The target is a bacterial Complex I intermediate-associated protein 30 (CIA30). The site combines exposed strand backbone with short helices and nearby loops, and the binder is a 122-residue nanobody.

Target sequence: MMVVFDFADPTAATAWYAIGDQVMGGCSSGQLRPTNHGFAVFEGVVSLANHGGFASVRSAPLAQRLPPQAVFVIEVRGDGKTYRFVVRTDANFDGLAYQATFTPAPNTWQTCRFAATDFVPTFRGRPVPAPPLRTEATTTVGLMIAGKQAGPFALALRRLVVLTEA

Starting nanobody: EVQLVESGGGLVQPGGSLTLSCAASGFTFSTYMMAWYRQAPGKKRELVAGILTNGYALYMDSVKGRFTISRDNAKNSVYLQMNSLRAEDTAVYYCARVPPGGDLNSESSRSWGQGTLVTVSS

Modelled complex:
């Protein structure tokens, strides 16, 4: 087991930033807010105005290279909305994104697991043909809310680890 | 009180270079991301470049390869080196701090200074 981010350290969020739908003229808000309670919260408000409808947070490039065939495991407490776990293999602002969708139960801490085969390669919101995700090529991780889910959202994130399947 | 003071703007010919500086005070500089924004006349303020606490730099496509953002935590300063300037880079340039995990593209809730004017004209 390799710990990639542990939000028991509130400074872990300083390696993260939000990028929202303002890039296309939208008005959604989002952030990854550190807390003093052992987790950070991906939170904000999704607005569908001006053809918007998403919010996202993304890490800086990871300090450690991940093993091949890693399984991503996140410990989260949701609000019943559907989120995407986002993996990128380059450092480009709008490059290819590998996305896996999950719907954590409201107000319940749970783990969510993502194998490489769970990810759909996307570019600018559309599925595209691309090679399967090579987890050892991961540069950044992130969280996203989209799918016309207007209104306030909150997803608490306790930690992100990777497991190796032997 | 949070203060961000931009400087280094001026008139420059196309193809020229300028270095912008932003002096920060009133907060723990090393724990915030910093970013440069610009606003051309009649346009919305837009992100130009951002820099995380560890020095990782992000650039919008329009400036990538021409501009370099950097920070000096000992001097509480952030810089924007602008090379190969074009007429389209004419704007008032602003720096801003961004809270941990905060939105680099959102203009809401930011304190803005007066900015520094960059004019690229022959």
């Amino acid at each position: 087991m390799m710990v990639v981010f542990d939000f028991a350290d509130p400074t872990a969020a300083t390696a993260w930033y939000a990028i929202g739908d303002q890039v296309m003229g939208g008005c959604s808000s989002g952030q990854l807010r550190p807390t003093n309670h052992g987790f950070a919260v991906f939170e904000g408000v999704v607005s569908l105005a001006n053809h918007g409808g998403f919010a996202s947070v993304r890490s800086a490039p990871l300090a450690q290279r991940l093993p091949p065939q890693a399984v991503f495991v996140i410990e989260v407490r949701g609000d019943g909305k559907t989120y995407r776990f986002v993996v990128r293999t380059d450092a480009n602002f709008d490059g290819l994104a590998y996305q896996a969708t999950f719907t954590p139960a409201p107000n319940t801490w749970q783990t969510c697991r993502f194998a490489a085969t769970d990810f759909v390669p996307t570019f600018r919101g559309r599925p595209v043909p691309a090679p399967p995700l090579r987890t050892e090529a991961t540069t950044t991780v992130g969280l996203m809310i989209a799918g016309k889910q207007a209104g306030p959202f909150a997803l608490a994130l306790r930690r992100l680890v990777v497991l190796t399947e032997a | 009180e949070v203060q961000l003071v931009e400087s280094g703007g001026g008139l420059v010919q196309p193809g020229g270079s300028l270095t912008l500086s932003c002096a920060a005070s009133g907060f723990t500089f090393s724990t915030y991301m910093m970013a440069w924004y610009r606003q051309a006349p009649g346009k919305k303020r837009e992100l130009v470049a951002g820099i995380l606490t560890n020095g990782y730099a992000l650039y919008m496509d329009s400036v990538k390869g021409r501009f370099t953002i950097s920070r000096d935590n000992a001097k509480n300063s952030v810089y924007l080196q602008m090379n190969s300037l074009r007429a389209e880079d004419t704007a008032v340039y602003y720096c801003a701090r961004v809270p941990p995990g905060g939105d680099l593209n959102s203009e809401s809730s930011r304190s803005w200074g007066q900015g520094t004017l960059v004019t690229v004209s022959s």

Every structure and outcome here is a computed view of the interface, and nothing has been measured in a lab. Numbering is sequential along each chain, not an antibody scheme.

At the start, nanobody M33, L52, L58 and L104 surround target Y17, while CDR3 residues G101, G102 and L104 form backbone-to-backbone hydrogen bonds with the target. Each variant is built from the best design so far, which I call the reference.

The first variant is M33→V/G102→V. In CDR1, M33 rests on target Y17, while G102 bonds to the backbone of target A18. The predicted effect is much weaker binding. No reliable pose emerges, and the two mutations cannot be judged separately.

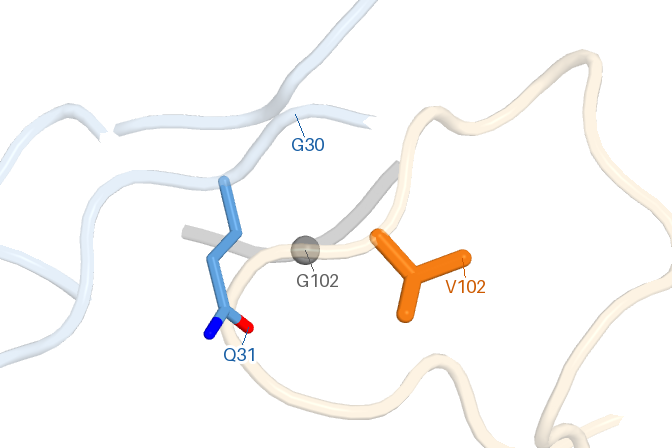
G102→V overlaid on the earlier pose near target G30 and Q31, with the old residue gray, the new one orange and the target blue. Throughout, dashed lines are the polar contacts of just the one model drawn; a bond that most other predictions lack is treated as absent in the text.

L52→V/G101→L changes a CDR2 leucine touching target A15, Y17 and A60, and a glycine bonded to target A13, W16 and L32. When this pair is modeled, the complex is severely destabilized and has no dependable arrangement. Perhaps leucine cannot fit where the backbones approach so closely, though shortening residue 52 could also hurt.

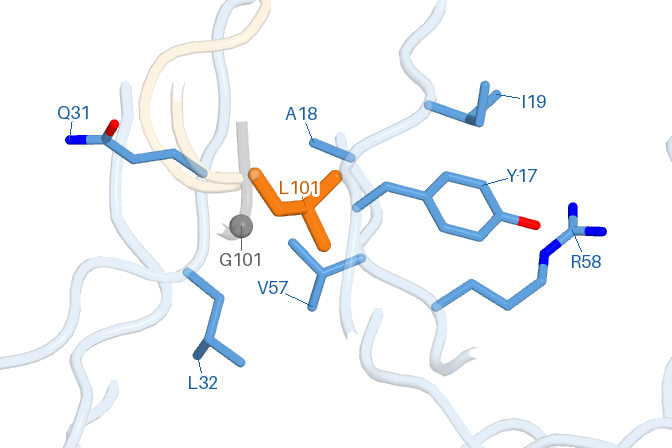
G101→L overlaid on the earlier pose, with target residues including Y17, A18 and L32.

D103→S replaces a CDR3 aspartate lying against target A18. In the prediction it far outperforms the reference and takes its place. Serine only grazes target A18 and G30, but nanobody N105 now sits against target I19 and hydrogen-bonds to the G20 backbone. A smaller, uncharged residue may let the neighboring part of the loop settle.

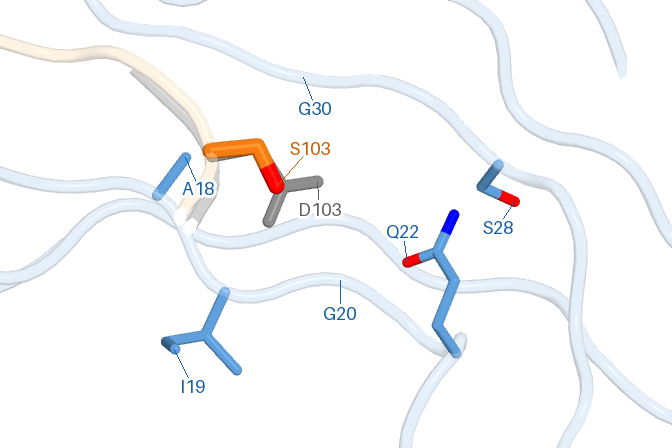
D103→S beside target A18, I19, G20 and G30.

S103→D/S106→R restores that aspartate and replaces a CDR3 serine that brushes target Q22. With both engineered in, the target is expected to find the nanobody a looser partner. D103 returns to target A18 and R106 reaches target S29, while N105 leaves target I19. Undoing the previous gain could explain this without any harm from arginine.

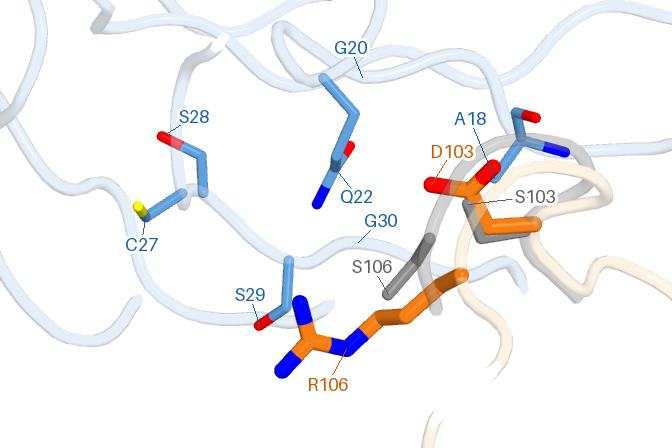
S103→D/S106→R with target A18, Q22 and S29.

N105→D alters the asparagine that meets target I19 and G20. Per the model, it probably lowers affinity sharply. Aspartate keeps the hydrogen bond and touches target I19, G20, Q22 and V23, so the contacts do not explain the drop. One possibility is the cost of partly burying a charge near target D21.

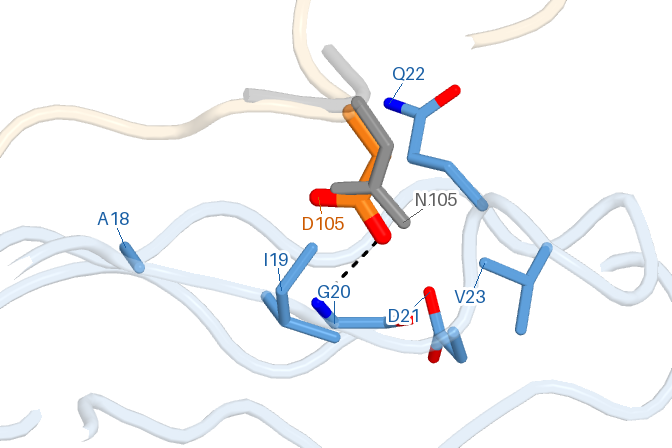
N105→D alongside target A18 through V23.

L58→S/S106→V changes a CDR2 leucine resting on target Y17 and F93, plus the serine near target Q22. This yields a binder predicted to grip far less firmly than the reference. No trustworthy pose results. Removing a greasy side chain from aromatic neighbors is a plausible cause, but valine may contribute.

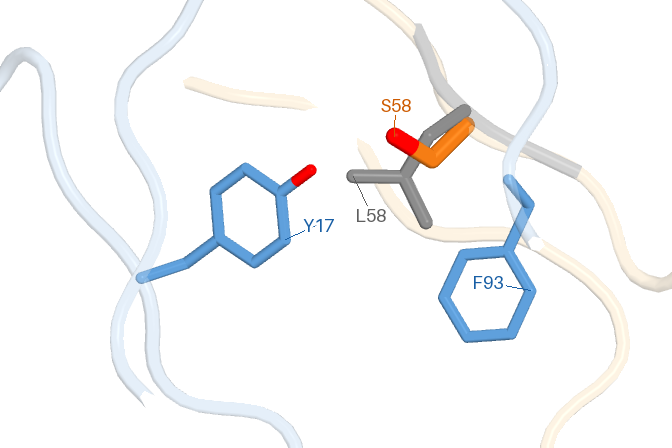
L58→S overlaid on the earlier pose beside target Y17 and F93.

G102→L/S106→Q replaces the glycine bonded to target A18 and the serine skimming target Q22. The expected result is that binding weakens greatly. The nanobody cannot be placed with confidence. Position 102 may lack room for a side chain, although this pair does not isolate it.

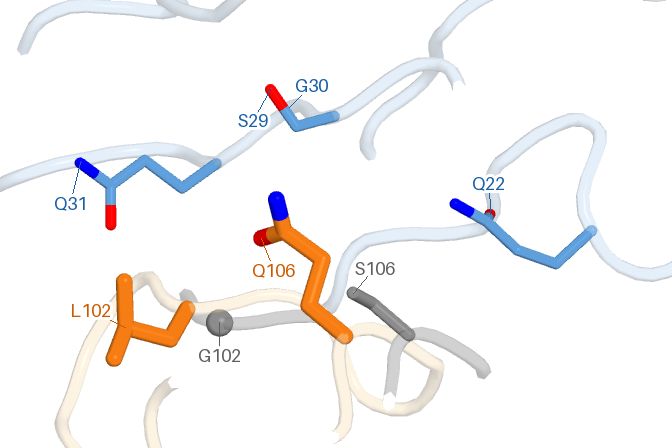
G102→L/S106→Q with target Q22, S29, G30 and Q31.

G102→W/N105→Y puts aromatics where glycine meets target A18 and asparagine meets target I19 and G20. Once these are modeled, the complex is heavily destabilized. The pose is again uncertain, and either ring could be crowding the loop off the target.

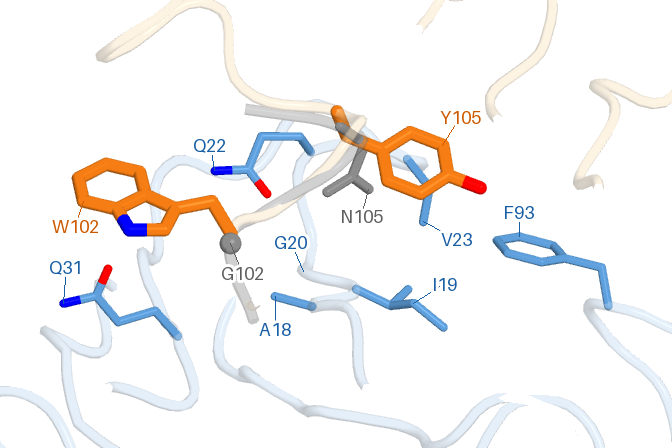
G102→W/N105→Y among target residues including A18, I19, Q22 and Q31.

T53→V/S106→P changes two light contacts, CDR2 T53 with target T14 and S106 with target Q22. The pair outperforms the reference in the prediction, and both mutations are carried forward. V53 now packs against target T14, P106 still only brushes Q22, and N105 moves from target I19 to Q22. Valine may improve nonpolar packing and proline may stiffen CDR3, but neither can be credited alone.

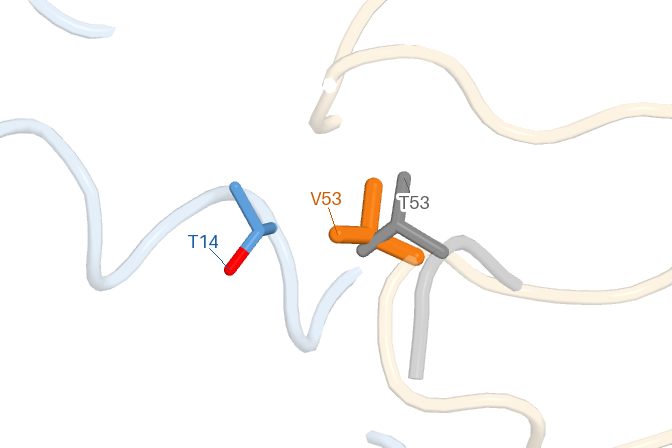
T53→V next to target T14.

P100→L replaces a CDR3 proline lying on target A13 and T14. If it is engineered in, the target is expected to find an essentially unchanged partner, so proline stays. Leucine also reaches target P34, and nanobody N54 gains contacts with target T14 and A15. However, G101 loses its bonds to target A13 and W16, and L52 leaves target A60. The gains and losses appear to cancel.

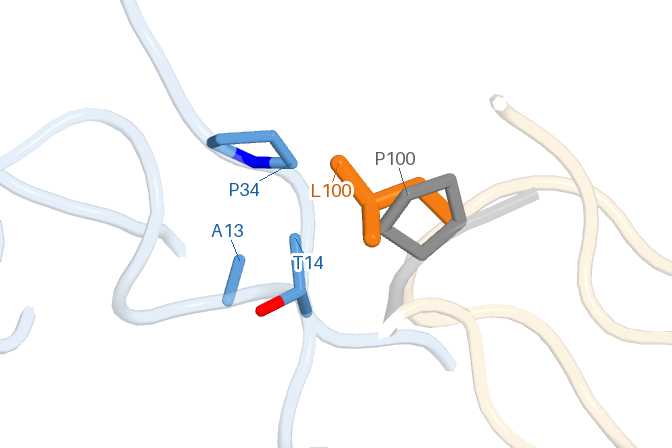
P100→L with target A13, T14 and P34.

V53→Y enlarges the residue resting on target T14. According to the model, affinity probably falls steeply. Tyrosine still touches T14, but the pose shifts and L52 loses target A15. The ring seems to fit only by displacing the nanobody.

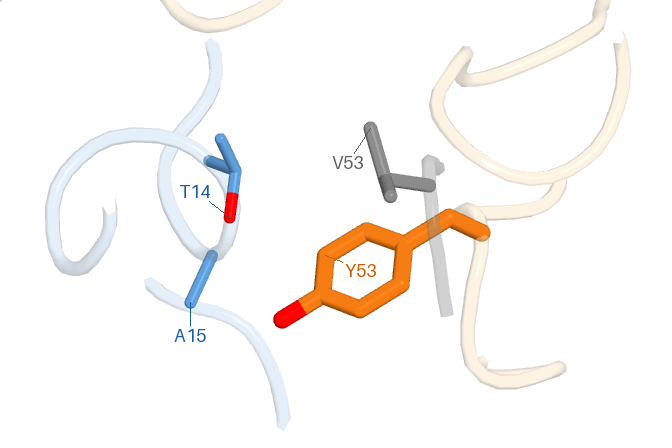
V53→Y beside target T14 and A15.

M33→V/N105→T changes the methionine on target Y17 and the asparagine on target Q22. The resulting binder is predicted to hold less firmly than the reference. T105 touches target I19, G20 and Q22, hydrogen-bonding to the latter two, and nanobody K64 bonds to the backbone of target A91. Meanwhile V33 has no stable contact, P100 leaves target A13 and L104 leaves target I19. The lost packing may outweigh the new hydrogen bonds.

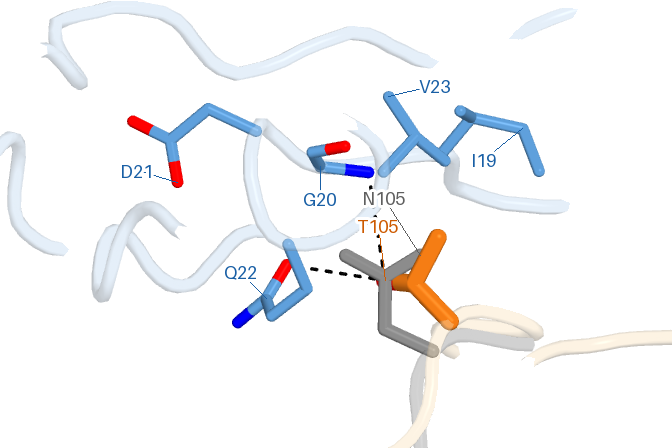
N105→T alongside target I19 through V23.

L52→I/Y56→P alters CDR2, where leucine touches target A15, Y17 and A60, and tyrosine covers target A60 and P61. The predicted effect is far weaker binding. I52 no longer reaches Y17, and P56 keeps only P61. Both losses may matter, and proline could also distort the loop.

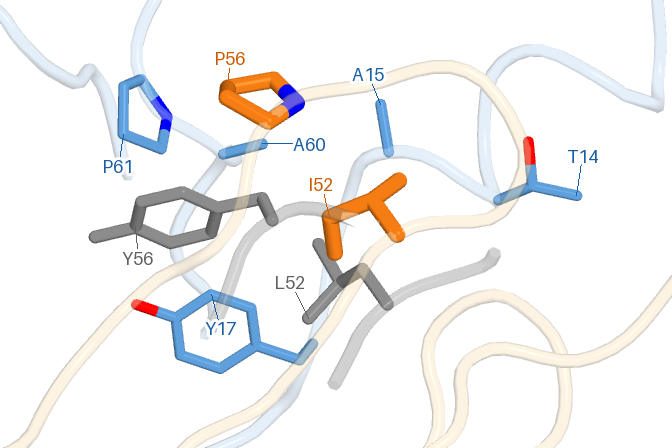
L52→I/Y56→P with target A15, Y17, A60 and P61.

P100→A trims the proline on target A13 and T14. When it is modeled, the complex is about as stable as before, and the reference stands. Alanine keeps only T14, L104 loses target I19, and K64 gains a bond to the backbone of target A91. The proline ring appears dispensable.

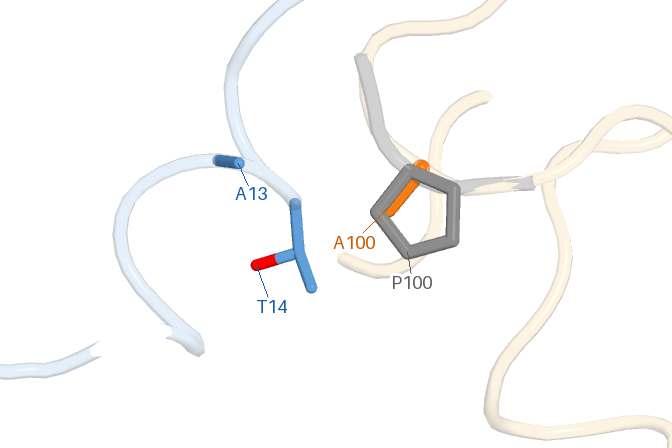
P100→A beside target A13 and T14.

V53→Q puts a longer, polar side chain in place of the valine on target T14. It underperforms the reference in the prediction. Glutamine still touches T14, so the contacts offer no explanation, though a flexible amide may suit this spot less than compact valine.

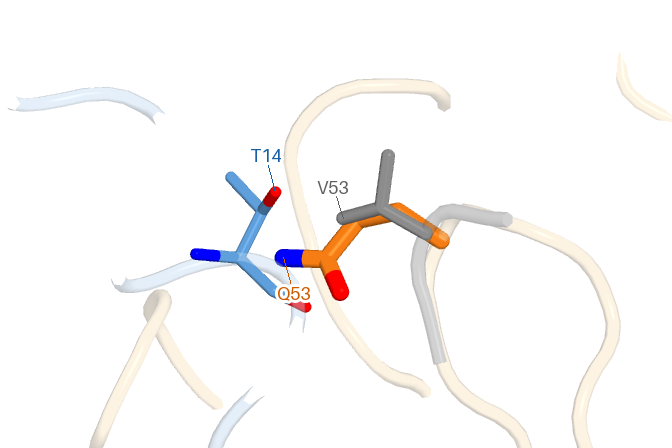
V53→Q next to target T14.

G102→F changes only the glycine bonded to target A18. With phenylalanine engineered in, the target is expected to find a much looser partner. No credible pose remains. Together with the valine, leucine and tryptophan variants, this suggests that the position needs glycine's small size or backbone freedom.

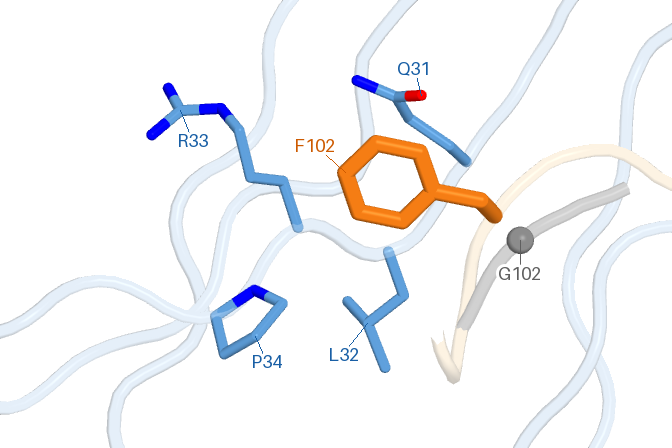
G102→F near target Q31, L32, R33 and P34.

The best design overall is T53→V/D103→S/S106→P. It is predicted to bind far better than the start, with a confidently modeled interface.

Final sequence: EVQLVESGGGLVQPGGSLTLSCAASGFTFSTYMMAWYRQAPGKKRELVAGILVNGYALYMDSVKGRFTISRDNAKNSVYLQMNSLRAEDTAVYYCARVPPGGSLNPESSRSWGQGTLVTVSS

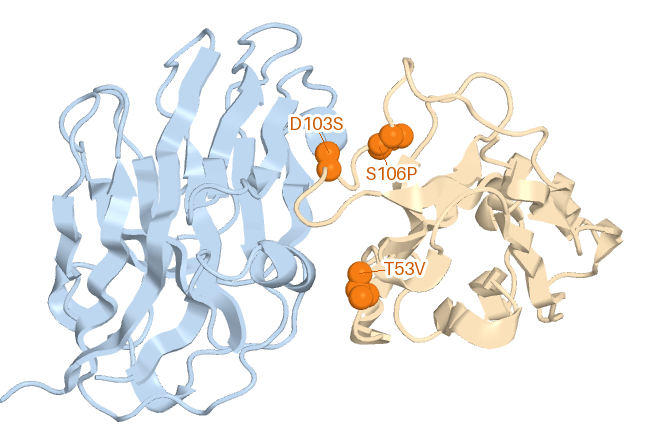
The final complex, with the target pale blue, the nanobody pale orange and the side chains that differ from the start as orange spheres.

For this target, the predictions favor a CDR3 that lies backbone to backbone against the site, with G101 bonding to target A13, W16 and L32, and G102 and L104 bonding to target A18. They also favor hydrophobic side chains around target Y17, supplied by M33, L52, L58 and L104. Y56 extends that packing to target A60 and P61, and L58 and M60 extend it to target F93.

Elsewhere on the nanobody, they prefer serine at 103 and asparagine at 105 over aspartate, and compact valine at 53 over glutamine or tyrosine. Proline at 106 is favored in combination with that valine, while position 100 accepts proline, leucine or alanine. The changes to avoid, on these predictions, are adding side chains at 101 or 102, placing negative charge at 103 or 105, and thinning the packing around target Y17, although the evidence for 101 and for that packing comes only from paired mutations.